Biochemist: Which surface of the target does this nanobody cover? The target is a pyridoxamine 5'-phosphate oxidase N-terminal domain-containing protein from Oleiphilus sp. HI0079.

Its sequence is: MTSGSEAKQNEIANQIRSILNHQVQSVLATQGQGVLYQHLMAYSAVDDLSSIYLASFDNTQKVRNIRANPNVSLLWDNRTGNNKDHTEGFALSAHGSADIVNTGSRPDLIEQLRNRNDSLTKLLNAEQSVLIVINIKAYQLAIGYTQTMVYEPR

The starting nanobody is: QVQLQESGGGLVQPGGSLRLSCAASGSTFSSNAFGWYRQDPGKGRELVALIGTRGRTYYAGSVKGRFTISRDNAKNTVYLEMSSLKPEDTAVYYCNADRWVGERIAAEFWGQGTQVTVSS

Structural biologist: It covers the target's helical stretch from Thr121 to Asn125, the loop that follows through Glu127, and a neighbouring patch around Ser56, Phe57 and Lys62. Numbering is sequential along each chain, with no antibody scheme. All the structures and binding effects here are computed, and none has been measured. Each variant is compared with the baseline, the best design so far.

Biochemist: What does Arg56Lys do in the nanobody's CDR2?

Structural biologist: Predicted affinity stays about level. Arginine lies against the target's Asn125 and Glu127 and hydrogen-bonds to its Thr103 and Ala126 backbone. Lysine gives up those last bonds but keeps the packing and reaches the target's Leu124 backbone, while the binder's Arg54 gains a salt bridge to Glu127. Another long, positive side chain seems an adequate substitute. The baseline keeps arginine.

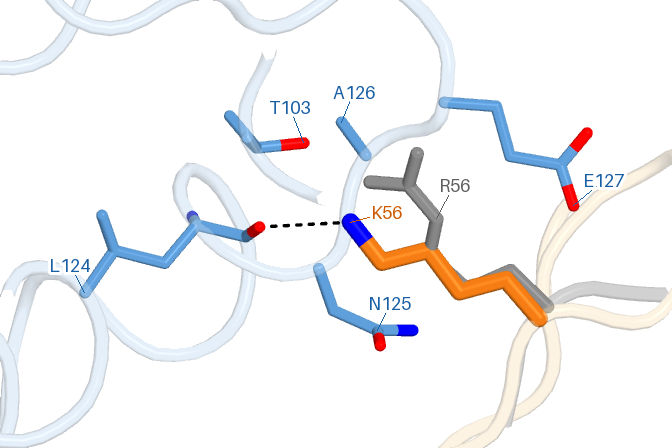
Arg56Lys beside target Thr103 and Leu124 to Glu127, with the old side chain gray, the new one orange and target residues blue. Throughout, dashed lines are the polar contacts of just the one model drawn; a bond that most other predictions lack is treated as absent in the text.

Biochemist: And Glu103Val, in CDR3?

Structural biologist: It is predicted to bind far more weakly. The binder's glutamate forms a salt bridge with the target's Lys62, hydrogen-bonds to its Ser56 and Phe57 backbone, and touches Thr60. Valine's side chain has neither charge nor hydrogen-bonding groups. The variant cannot be placed reliably on the target, so its contacts are unknown.

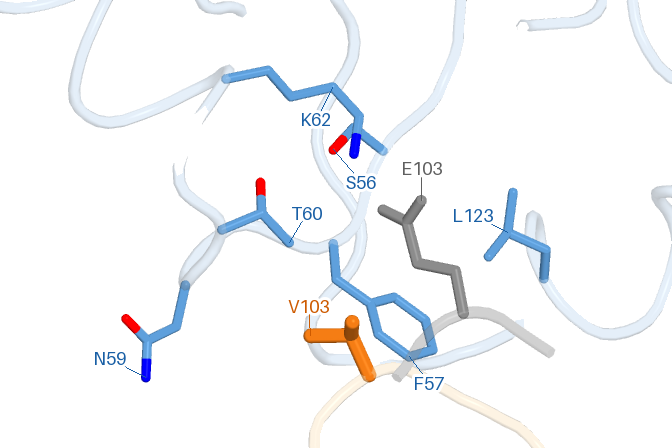
Glu103Val laid onto the earlier design's pose, near target Ser56, Phe57, Thr60 and Lys62.

Biochemist: How does Arg56His fare?

Structural biologist: It comes out far behind in the prediction. Histidine still touches the target's Asn125 and Glu127 and hydrogen-bonds to both, but no longer bonds to Thr103 or the Ala126 backbone. It is shorter than arginine or lysine and mostly neutral, which may matter beside an acidic residue.

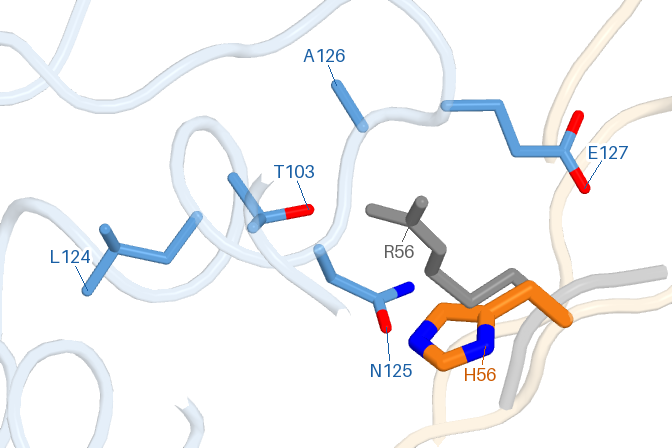
Arg56His with target Thr103, Asn125, Ala126 and Glu127.

Biochemist: What about Arg56Ser?

Structural biologist: Predicted affinity falls. Serine hydrogen-bonds to the target's Glu127 and Asn125 backbone, but loses arginine's packing against Asn125 and its reach to Thr103 and Ala126. The hydroxyl's bond to Glu127 may partly make up for the missing length and charge.

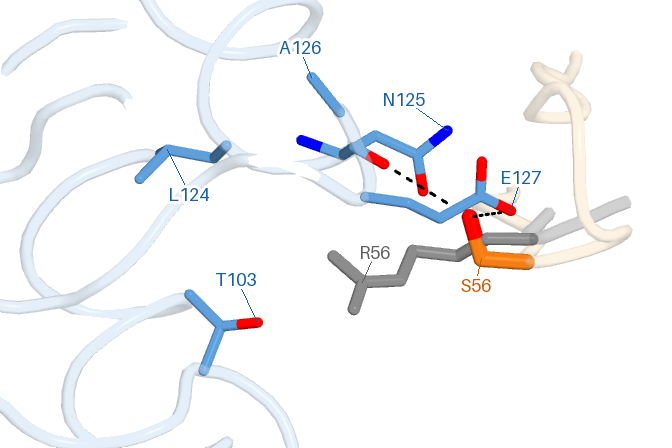
Arg56Ser with target Thr103 and Leu124 to Glu127.

Biochemist: Elsewhere in CDR2, what does Gly52Ser do?

Structural biologist: The variant is predicted to bind about as tightly as the baseline. Glycine only grazes the target's Asn125 and Glu127. Serine adds a hydrogen bond to Glu127, but the backbones of the binder's Thr53 and Gly55 lose theirs, and its Arg56 lets go of the target's Thr103. Gain and losses appear to cancel, and glycine stays.

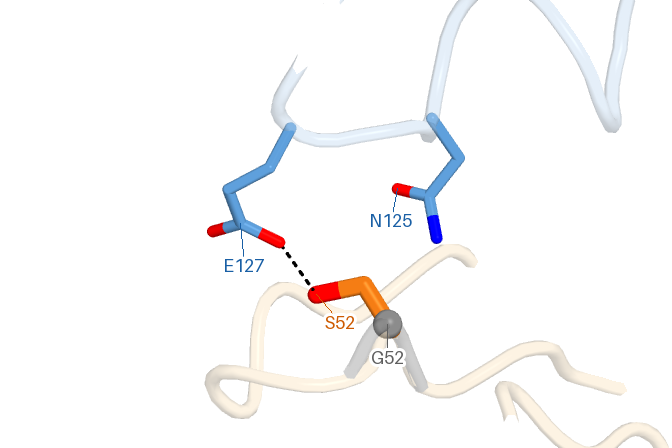
Gly52Ser next to target Asn125 and Glu127.

Biochemist: How about Glu103Gln?

Structural biologist: That is a much poorer predicted binder, again without a trustworthy placement on the target. Glutamine has nearly the shape of glutamate and can hydrogen-bond, but cannot form the salt bridge to the target's Lys62. Taken with valine, this suggests that the negative charge itself matters.

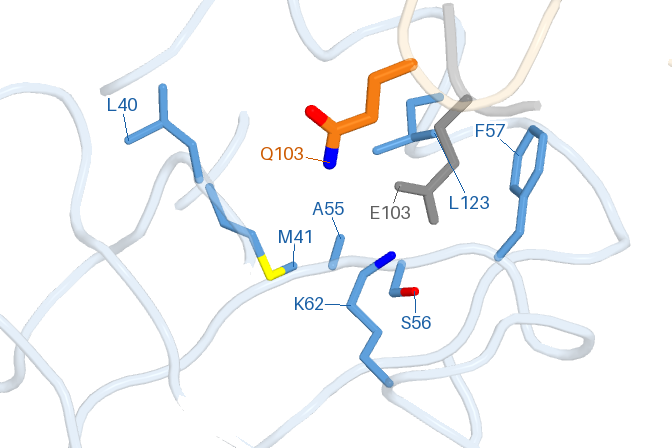
Glu103Gln laid onto the earlier design's pose, near target Ser56, Phe57, Lys62 and Leu123.

Biochemist: What happens with Gly52Met?

Structural biologist: Predicted affinity falls sharply. Methionine rests against the target's Asn125 and Ala126, more contact than glycine makes, and the binder's Arg56 gains a bond to the Asn125 backbone. However, the binder's Leu50 loses touch with Asn125, and its Thr53 and Gly55 lose their backbone bonds to Glu127. The extra bulk probably disturbs how CDR2 sits.

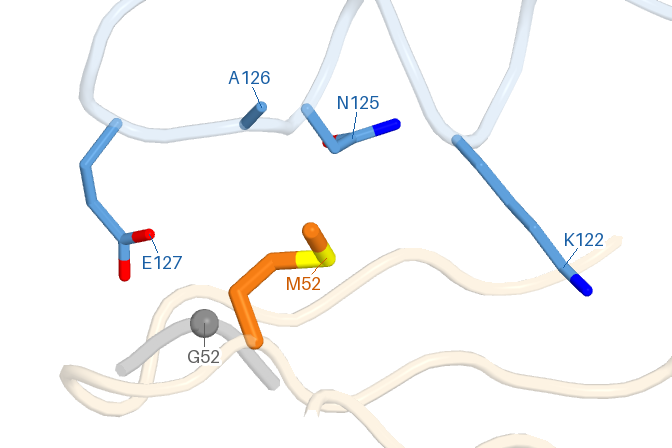
Gly52Met among target Lys122, Asn125, Ala126 and Glu127.

Biochemist: And Arg56Gly?

Structural biologist: It is predicted to bind much more weakly. Of all arginine's contacts, only the backbone hydrogen bond to the target's Glu127 survives. Glycine has no side chain to cover Asn125 or Glu127, and its flexibility may also loosen the loop.

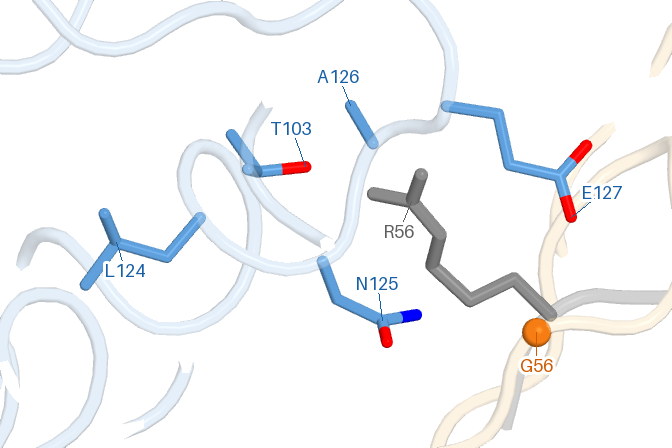
Arg56Gly facing target Thr103, Asn125, Ala126 and Glu127.

Biochemist: What does Thr57Ser do in the binder's CDR2?

Structural biologist: The prediction hardly moves. Threonine and serine both just brush the target's Asn125, so the methyl group that distinguishes them seems to contribute little. The baseline is unchanged.

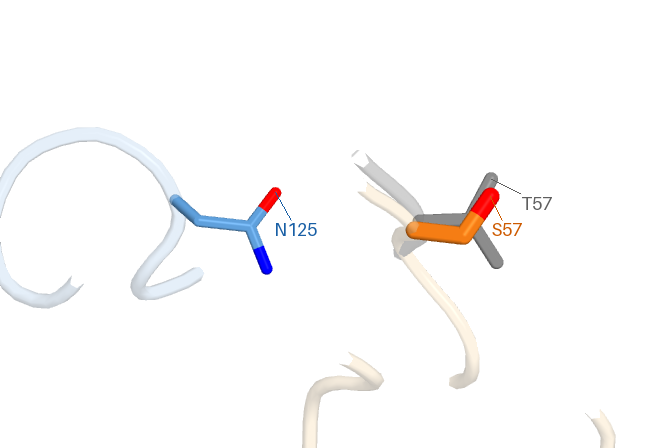
Thr57Ser near target Asn125.

Biochemist: How does Arg54Ser, in the same loop, compare?

Structural biologist: It comes out behind in the prediction. Serine keeps arginine's backbone bond and packing with the target's Glu127, and even adds a hydrogen bond. But the binder's Gly55 loses its backbone bond to Glu127, and its Arg56 loses bonds to the target's Thr103 and Asn125. Those losses, or having less positive charge near Glu127, could explain the drop.

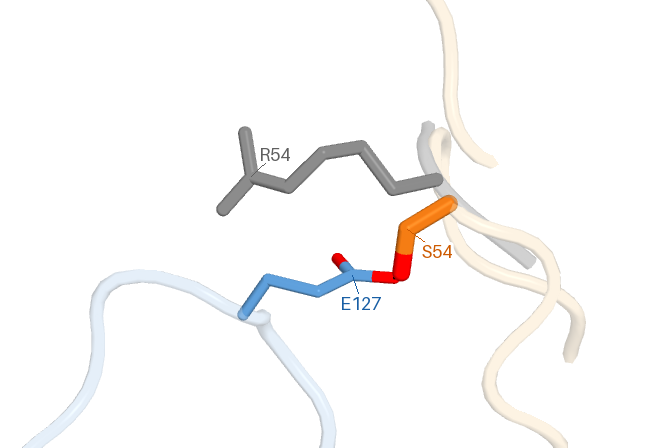
Arg54Ser beside target Glu127.

Biochemist: What about Ile105Leu, in CDR3?

Structural biologist: The variant is a far poorer predicted binder. Either residue makes only glancing contact with the target's Lys122, and the one loss is between the binder's Leu47 and the target's Thr121. The contacts do not explain so large a fall. Isoleucine's branching might help shape CDR3, but that is a guess.

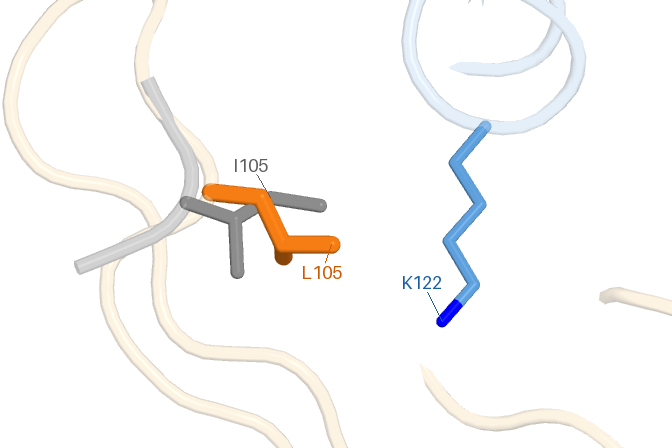
Ile105Leu near target Lys122.

Biochemist: And Tyr58Val, in CDR2?

Structural biologist: Predicted affinity falls a long way. The tyrosine spans the target's Arg114, Thr121 and Asn125, whereas valine reaches only Asn125. The binder's Leu47 and Leu50 also come away from Thr121, and its Tyr37 loses a hydrogen bond to Lys122, although Ile105 now lies against that lysine. The broad ring seems to help seat this whole face against the helix.

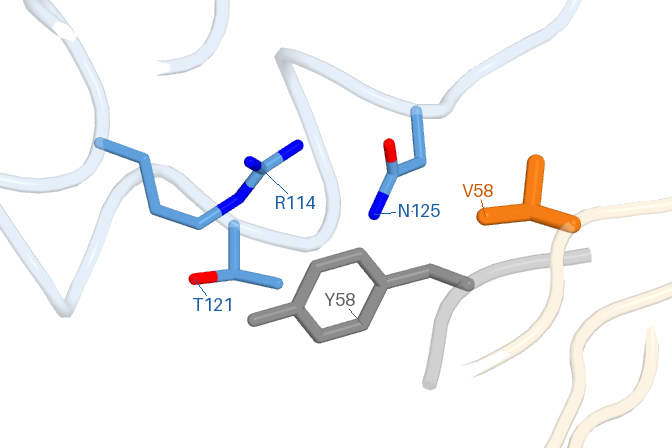
Tyr58Val with target Arg114, Thr121 and Asn125.

Biochemist: What does Gly52Ala do?

Structural biologist: It is predicted to bind more tightly. Where glycine hardly meets the target, alanine's methyl group nestles against Glu127, and the surrounding contacts hold. It probably fills a small gap without the disturbance seen with serine or methionine, and it may stiffen the loop. This variant becomes the baseline.

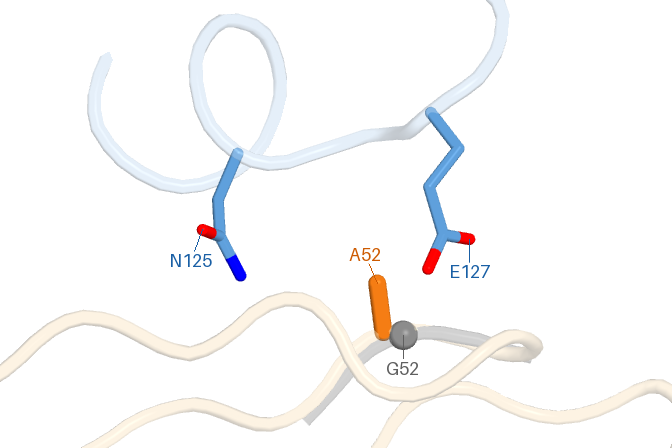
Gly52Ala next to target Asn125 and Glu127.

Biochemist: With Ala52 in the binder, how does Thr57Ser fare?

Structural biologist: Predicted affinity is essentially unchanged, and threonine stays. Both residues again skim the target's Asn125. The binder's Leu47 loses contact with the target's Thr121 at no evident cost, so that same loss is unlikely to account for the Ile105Leu result.

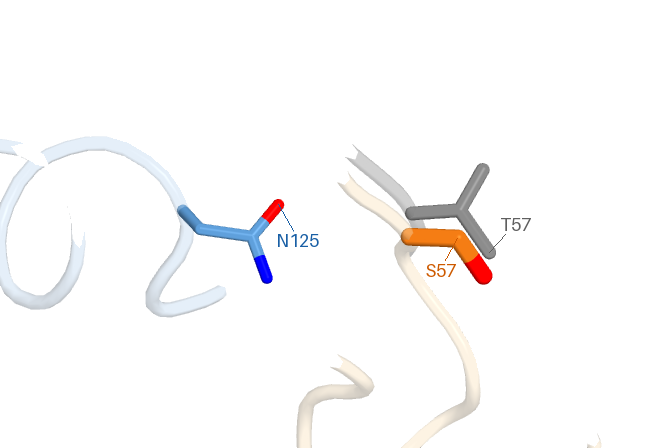
Thr57Ser in the Ala52 design, near target Asn125.

Biochemist: And Arg56Gln on this baseline?

Structural biologist: It is predicted to bind far more weakly. Glutamine keeps the packing and backbone bonds with the target's Asn125 and Glu127, but loses the bonds to its Thr103 and Ala126. The binder's Thr53 also loses its backbone bond to Glu127. Since lysine is tolerated without reaching Thr103 or Ala126, positive charge on a long side chain looks like the missing feature.

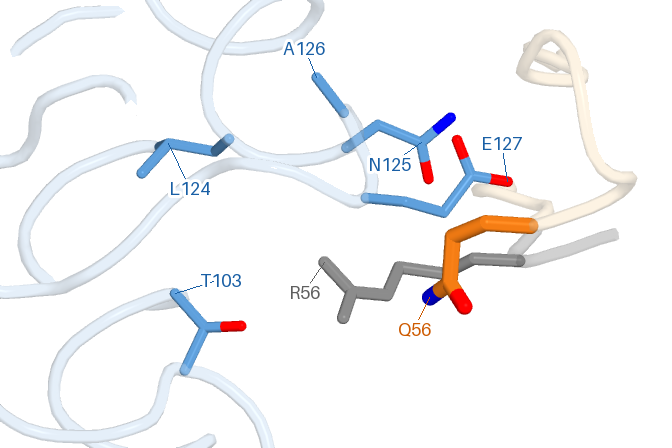
Arg56Gln with target Thr103, Asn125, Ala126 and Glu127.

Biochemist: What happens with Ala52Tyr?

Structural biologist: It is a poorer predicted binder. Tyrosine extends alanine's contact with the target's Glu127 to Asn125 and Ala126 and hydrogen-bonds to the Lys122 backbone, while the binder's Arg56 gains a bond to the Asn125 backbone. Yet the binder's Leu50 parts from Thr121 and Asn125, and its Thr53 loses the backbone bond to Glu127. As with methionine, a large residue seems to make contacts at its neighbours' expense.

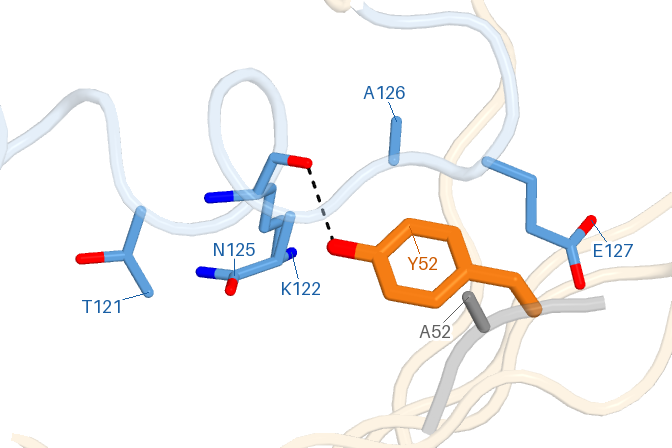
Ala52Tyr among target Thr121, Lys122 and Asn125 to Glu127.

Biochemist: What about Asp98Tyr, in CDR3?

Structural biologist: Predicted affinity rises, and this becomes the baseline. Aspartate touches the target's Lys122 and forms a salt bridge with it. Tyrosine keeps the contact, and the binder's Glu108 takes over the salt bridge. The ring may suit the lysine's hydrocarbon stem while the charge stays paired. That seems to outweigh the binder's losses: Tyr37's packing against Lys122, Ala52's against Glu127, and Thr53's backbone bond to Glu127.

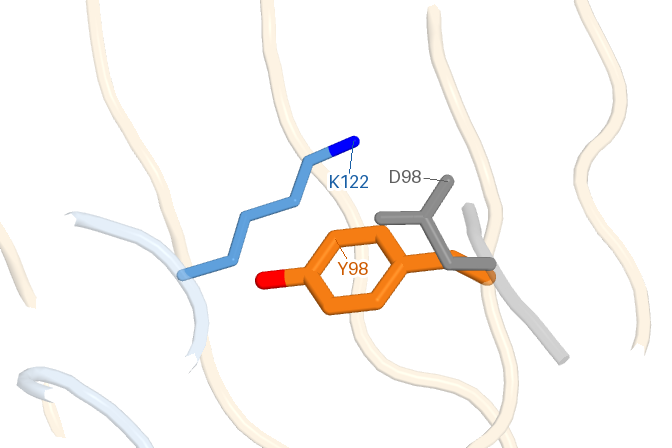
Asp98Tyr beside target Lys122.

Biochemist: Which design is best overall?

Structural biologist: The one carrying Gly52Ala and Asp98Tyr. It is predicted to bind far more tightly than the starting nanobody, and its interface is modelled with confidence.

Its sequence is: QVQLQESGGGLVQPGGSLRLSCAASGSTFSSNAFGWYRQDPGKGRELVALIATRGRTYYAGSVKGRFTISRDNAKNTVYLEMSSLKPEDTAVYYCNAYRWVGERIAAEFWGQGTQVTVSS

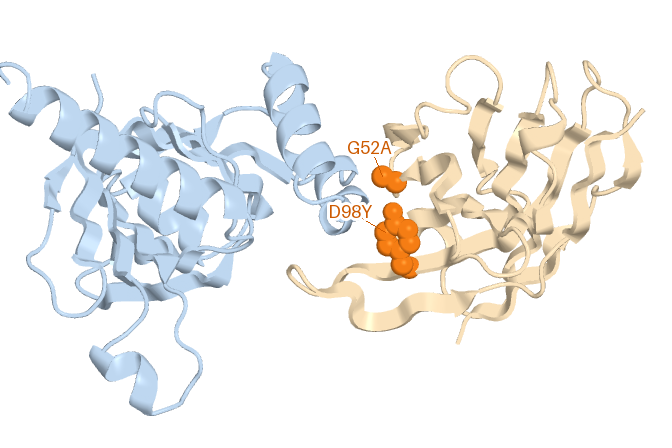
The final complex, with the target pale blue, the binder pale orange and the side chains of the mutations Gly52Ala and Asp98Tyr as orange spheres.

Biochemist: So what does this target want from a binder?

Structural biologist: The predictions favor a negative charge at binder position 103, facing the target's Lys62 and bonding to its Ser56 and Phe57. Around the target's Lys122, they favor an aromatic residue at binder position 98, with Glu108 supplying the opposite charge. The binder's Tyr37 and Asn96 hydrogen-bond to that lysine, and its Trp100 covers Lys122, Phe57 and Leu123, though these three binder positions are untested.

Along the target's Thr121 to Glu127, the predictions favor the binder's broad Tyr58 ring, a long positive side chain at 56, arginine over serine at 54, and a small alanine at 52, with CDR2's backbone bonding to Glu127. Binder position 57 accepts threonine or serine. They argue against neutral residues at 56 or 103, bulk at 52, valine at 58 and leucine at 105, and against gaining a contact by displacing the neighbouring residues.